# Shaping a nanobody against the ribonuclease VapC

An arginine at the end of a helix marks this site on the bacterial ribonuclease VapC, offering a positive charge, a long aliphatic stem and a backbone available for hydrogen bonding.

Target sequence: MKYLLDTNVLVDYLRKNVRINEDVLESGAGISILTQGELYYGAFKSKAPEVNLVLIDDMISEYGFPVIDIDDKAVLEYARVKANLEEKGKRLEDLDLLIAASALSIKLTLVTRNVKHFERIKGLKLLRV

Starting nanobody: QVQLVESGGGLVQAGGSLRLSCAASGSTDGLQVTGWYRQAPGKERELVAAIRRSGSTTYYADSVKGRFTISRDNAKNTVYLQMNSLKPEDTAVYYCAAMEVLSTFHYWGQGTQVTVSS

All structures and binding changes here are computed predictions, not measurements. Numbering runs sequentially along each chain rather than following an antibody scheme. Every swap is made in the nanobody, on the best design so far.

## Round 1

The swaps are p.Val101Arg and p.Ser103Phe, in CDR3. Val101 lies against target Leu14, Arg15 and Leu55, while Ser103 shares a backbone hydrogen bond with target Lys47. The variant is a far poorer predicted binder than the start and cannot be placed reliably. Charge repulsion from target Arg15, or crowding, may be responsible.

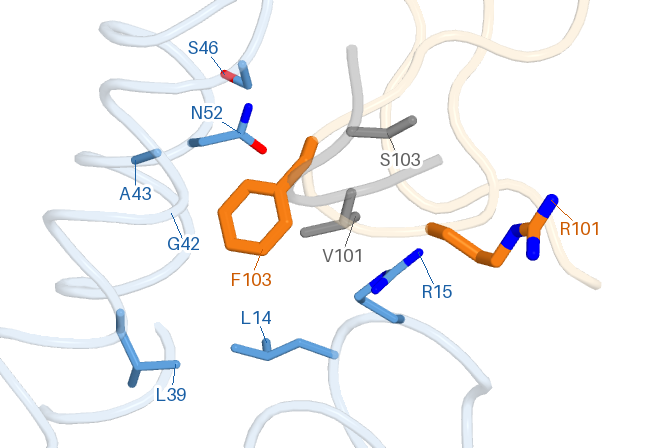
The swaps p.Val101Arg and p.Ser103Phe near target Leu14, Arg15 and Ser46, with old side chains gray, new ones orange and target residues blue. Throughout, dashed lines are the polar contacts of just the one model drawn; some don't hold up in repeat predictions, and the text doesn't count them.

## Round 2

In CDR2, p.Ala50Ile and p.Thr57Ala alter residues touching target Val51 and Leu55, respectively. Binding is predicted to be weaker than for the start. The pose is uncertain, but isoleucine may overfill one spot while alanine underfills the other.

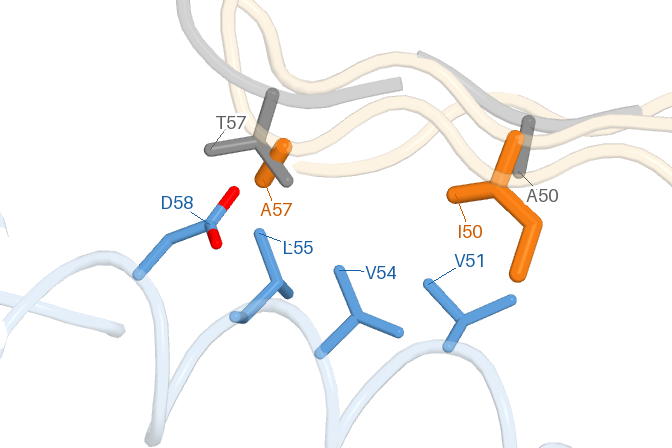
The swaps p.Ala50Ile and p.Thr57Ala, overlaid on the earlier pose, near target Val51 and Leu55.

## Round 3

CDR1 receives p.Gly30Gln and p.Gln32Phe. Gly30 grazes target Arg15, and Gln32 rests against it. By the model, this variant is far less likely to bind than the start. No dependable pose emerges; a rigid ring at position 32 may suit this polar edge badly.

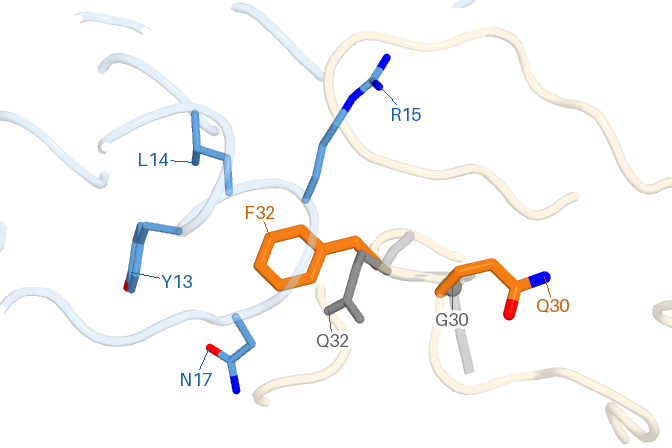
The swaps p.Gly30Gln and p.Gln32Phe near target Arg15 and Asn17.

## Round 4

Here p.Gly30Arg accompanies p.Leu102Phe. Gly30 skims target Arg15, while Leu102 in CDR3 contacts target Gly42, Ala43 and Asn52. The variant is predicted to bind more tightly than the start, and both swaps are kept.

Phe102 retains those contacts and a backbone hydrogen bond to target Asn52, and also reaches target Leu14, Arg15, Leu39 and Ile56. Arg30 finds no stable partner. The ring plausibly fills a largely hydrophobic pocket between helices, although neither swap is tested alone.

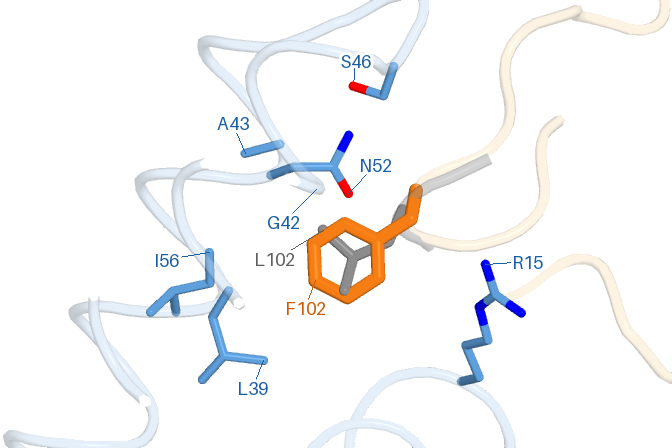
The swap p.Leu102Phe among target Leu39, Gly42, Ala43, Asn52 and Ile56.

## Round 5

The swaps p.Ser56Glu and p.Phe102Val replace a CDR2 serine brushing target Asp58 and the ring in the pocket. Predicted binding is far weaker than for the round 4 design, with no trustworthy pose. Valine probably leaves the pocket underfilled, and glutamate may repel the aspartate.

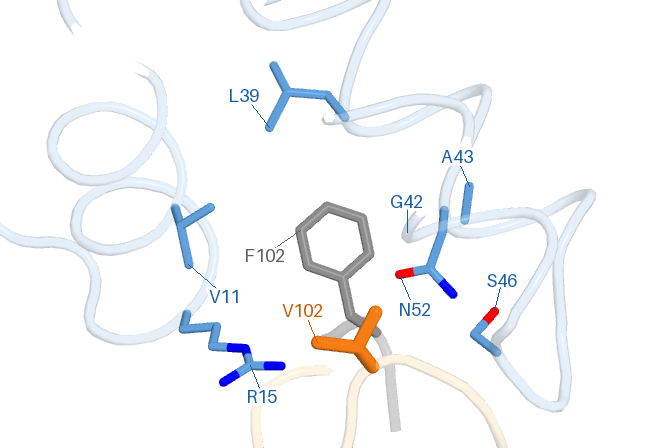
The swap p.Phe102Val, overlaid on the earlier pose, near target Leu39, Gly42 and Ala43.

## Round 6

This round combines p.Arg52Glu, p.Val101Leu and p.Phe102Leu. Arg52, in CDR2, hydrogen-bonds to the target backbone at Tyr13 and Leu14. It and Val101 both touch target Leu14 and Leu55, while Phe102 occupies the pocket. The result is a far poorer predicted binder than the round 4 design. Its placement is unresolved, so charge reversal, crowding and loss of the ring all remain possible causes.

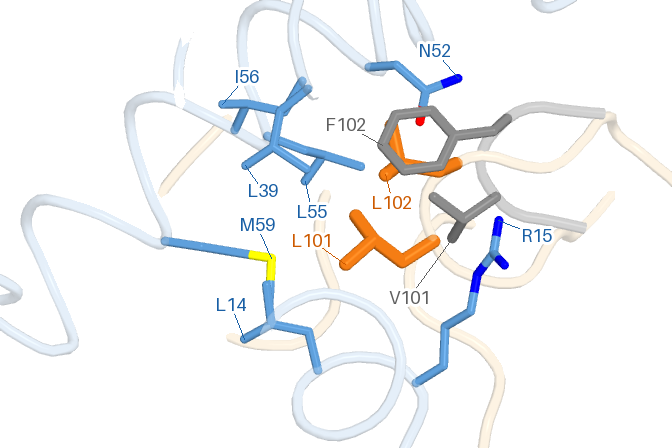
The swaps p.Val101Leu and p.Phe102Leu near target Leu14, Leu39 and Leu55.

## Round 7

With p.Arg52Ser and p.Phe102Leu, the arginine beside target Leu14 and Leu55 changes along with the pocket residue. The model finds binding far less likely than for the round 4 design and settles on no pose. Shrinking both side chains may cost too much packing.

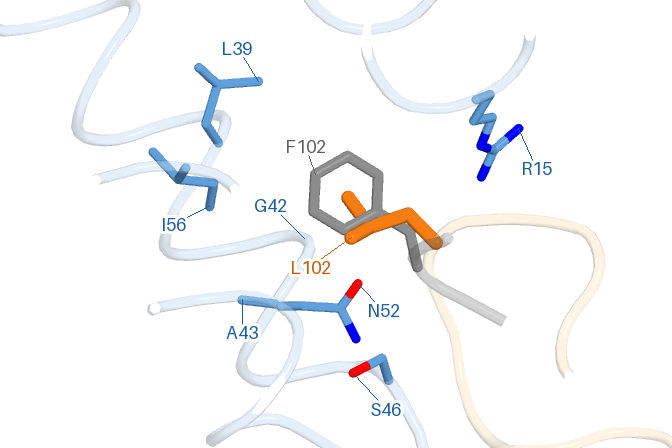
The swap p.Phe102Leu, overlaid on the earlier pose, near target Leu39, Asn52 and Ile56.

## Round 8

The swap p.Arg52Thr replaces the arginine bonded to target Tyr13 and Leu14, and p.Phe105Tyr alters a CDR3 residue grazing target Lys47. The variant is predicted to bind more weakly than the round 4 design. Thr52 touches only target Leu55, and Tyr105 remains peripheral. Contacts lost without compensation may explain the decline in this combination.

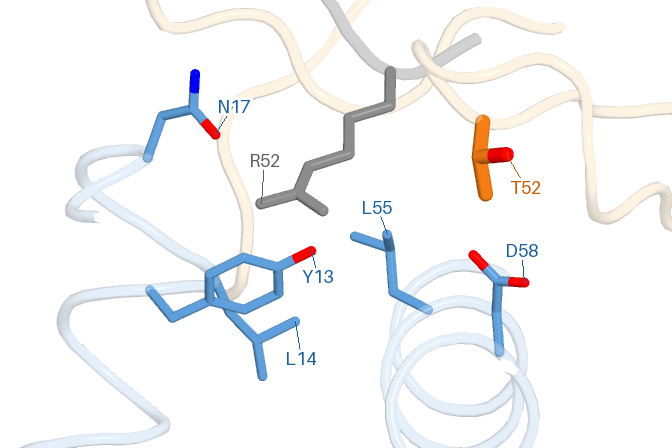
The swap p.Arg52Thr near target Tyr13, Leu14 and Leu55.

## Round 9

CDR3 receives p.Met99Phe and p.Val101Pro. Met99 only just reaches target Ala48, while Val101 sits against target Leu14, Arg15 and Leu55. This is a better predicted binder than the round 4 design, and both swaps carry forward.

Phe99 covers target Ala48 and Val51. Pro101 keeps valine's contacts, including a backbone hydrogen bond to target Arg15. Nearby, Glu100 gains packing against target Arg15, and Phe102 against target Val11. The new aromatic ring may bury more nonpolar surface while proline stiffens the loop, but their contributions cannot be separated.

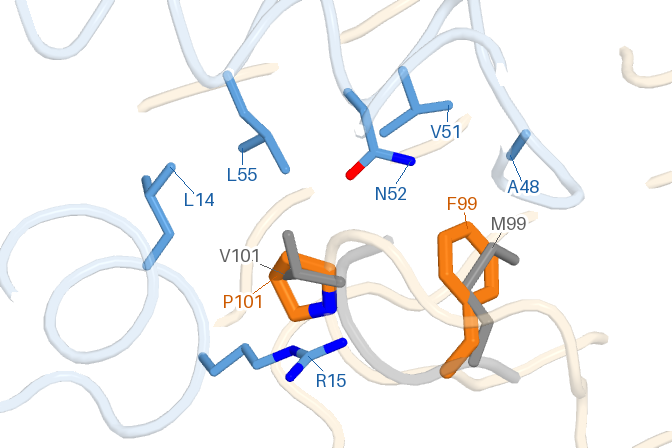
The swaps p.Met99Phe and p.Val101Pro near target Arg15, Ala48, Val51 and Leu55.

## Round 10

The swaps are p.Gln32Glu and p.Arg52Thr. Gln32 leans on target Arg15, and Arg52 on target Leu14 and Leu55. Relative to the round 9 design, predicted binding is far weaker, and the pose is unreliable. Disturbing both residues may loosen the hold on this end of the helix.

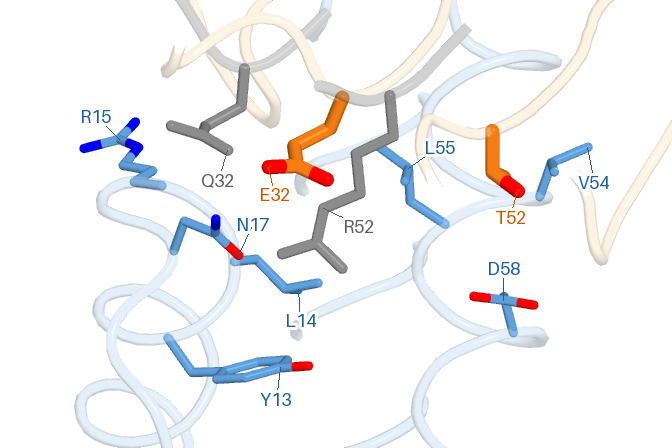
The swaps p.Gln32Glu and p.Arg52Thr near target Leu14, Arg15 and Leu55.

## Round 11

Now p.Gln32Glu, beside target Arg15, is paired with p.His106Met, at a CDR3 residue touching target Lys47. Predicted binding is about unchanged, so the round 9 design stays. Glu32 shifts to target Lys16, and Met106 touches target Lys47 and Ala48. A gain in nonpolar packing might offset the lost arginine contact.

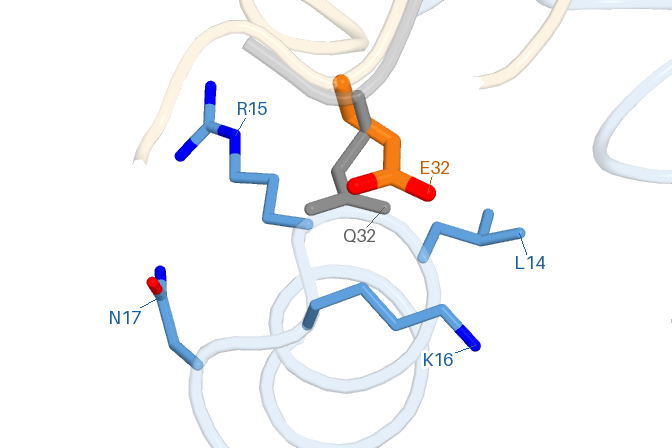
The swap p.Gln32Glu near target Arg15, Lys16 and Asn17.

## Round 12

The swaps p.Gln32Glu and p.Ser56Ala replace residues that rest on target Arg15 and skim target Asp58, respectively. By the model, the variant is less likely to bind than the round 9 design. Glu32 merely grazes target Leu14 and Asn17, Ala56 has no lasting contact, and binder Ala50 and Tyr59 lose target Val51. This suggests a shift in how the nanobody sits.

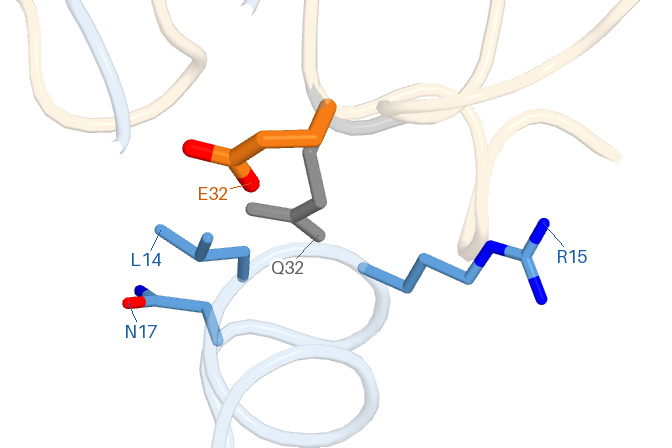
The swap p.Gln32Glu near target Leu14, Arg15 and Asn17.

## Round 13

This round joins p.Ser56Ala, at the fringe of target Asp58, with p.His106Met, against target Lys47. The variant is predicted to bind about as tightly as the round 9 design, which is retained. Both positions keep their partners, and binder Thr57 adds packing against target Asp58. These edge positions appear to tolerate the pair.

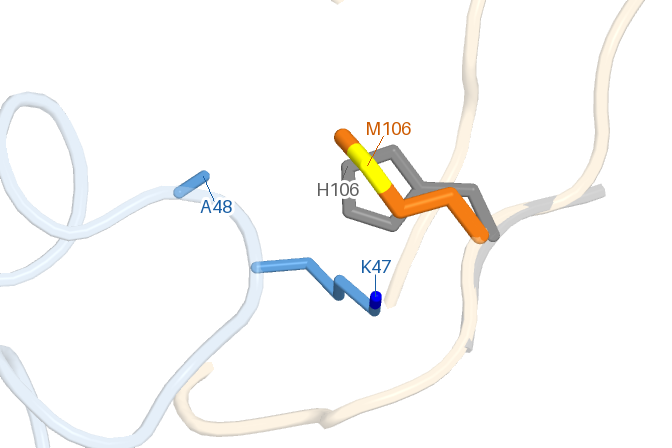
The swap p.His106Met near target Lys47 and Ala48.

## Round 14

The swaps are p.Thr58Leu and p.Pro101Asp. Thr58 in CDR2 brushes target Val54, while Pro101 contacts target Leu14, Arg15 and Leu55. The variant is a far poorer predicted binder than the round 9 design and lacks a convincing pose. As with arginine in round 1, a charge at position 101 may be costly to bury beside leucines.

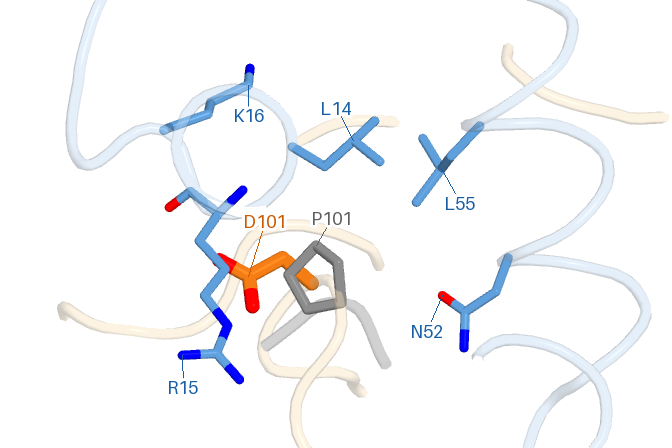
The swap p.Pro101Asp near target Leu14, Arg15 and Leu55.

## Round 15

Here p.Val33Leu, p.Thr57Arg and p.Ser103Phe span all three CDRs. Val33 touches target Val51, Thr57 lies on target Val54 and Leu55 and hydrogen-bonds to Asp58, and Ser103 bonds to the backbone of target Lys47. Binding is predicted to be far weaker than for the round 9 design. No clear pose results, perhaps because these closely fitted positions lack room for larger residues.

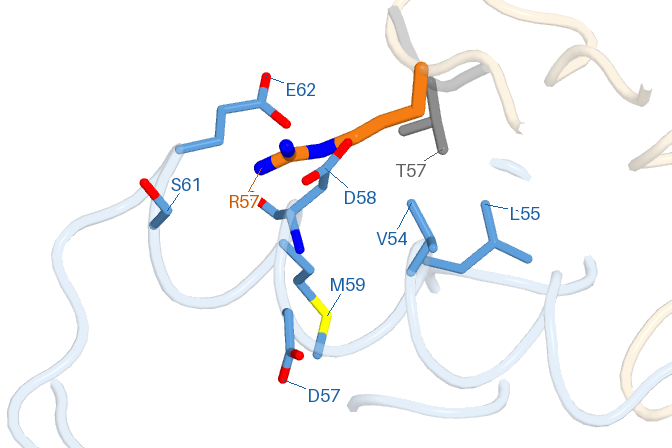
The swap p.Thr57Arg, overlaid on the earlier pose, near target Val54, Leu55 and Asp58.

## Round 16

The swaps are p.Arg52Thr, p.Ser54Asp and p.His106Met. Arg52 touches target Leu14 and Leu55, Ser54 in CDR2 has no consistent partner, and His106 meets target Lys47. The variant is predicted to bind more tightly than the round 9 design, and all three swaps are kept.

Met106 spans target Lys47 and Ala48, but Thr52 hardly reaches target Leu55, Asp54 remains unpartnered, and binder Tyr59 loses target Val51. These contacts do not explain the gain. Only Asp54 is new to the series, yet it is never tested alone.

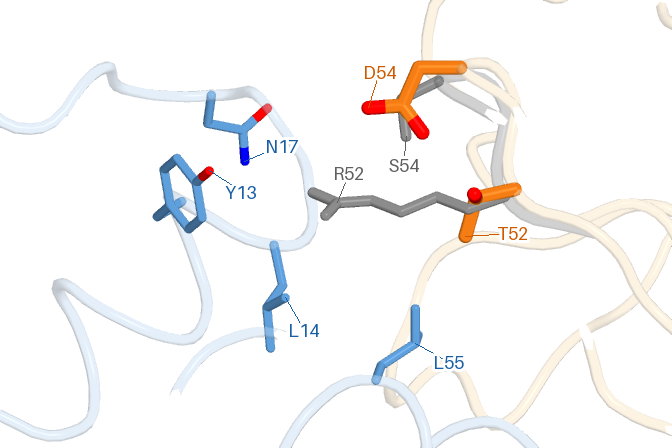
The swaps p.Arg52Thr and p.Ser54Asp near target Tyr13, Leu14, Asn17 and Leu55.

## The resulting design

The best design overall comes from round 16: QVQLVESGGGLVQAGGSLRLSCAASGSTDRLQVTGWYRQAPGKERELVAAITRDGSTTYYADSVKGRFTISRDNAKNTVYLQMNSLKPEDTAVYYCAAFEPFSTFMYWGQGTQVTVSS

It carries p.Gly30Arg, p.Arg52Thr, p.Ser54Asp, p.Met99Phe, p.Val101Pro, p.Leu102Phe and p.His106Met. It is a far better predicted binder than the start, with an interface modelled at moderate confidence, in which Arg30 now hydrogen-bonds to target Asn17.

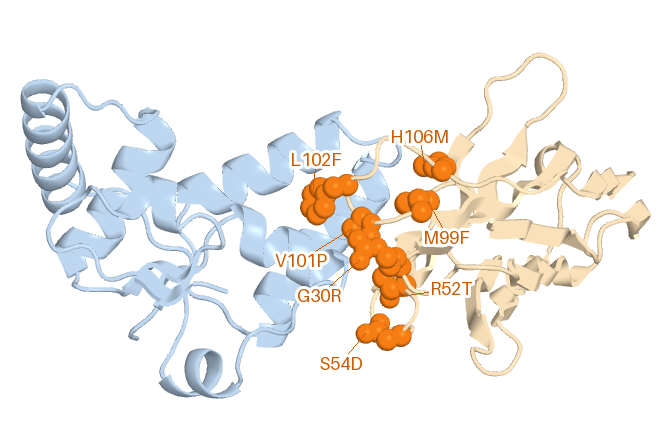
The final complex, with the target pale blue, the binder pale orange and side chains that differ from the start as orange spheres.

## What this target wants

The predictions favor a largely hydrophobic CDR3: phenylalanine at 102 in the pocket between helices, a compact nonpolar residue such as proline at 101, and phenylalanine at 99 over target Ala48. Backbone hydrogen bonds from binder positions 101 to 103 to target Arg15, Asn52 and Lys47 are present in both the starting and final designs.

Around that core, they favor glutamine at 32 against target Arg15 and small residues at 33, 50 and 57 along the helix bearing target Val51 and Leu55. Binder position 106 accepts histidine or methionine, while the result with threonine at 52 depends on its companions.

The changes to avoid, all inferred from combined swaps, are charge at binder position 101, a smaller residue at 102, and added bulk at 32, 33, 50, 57 or 103.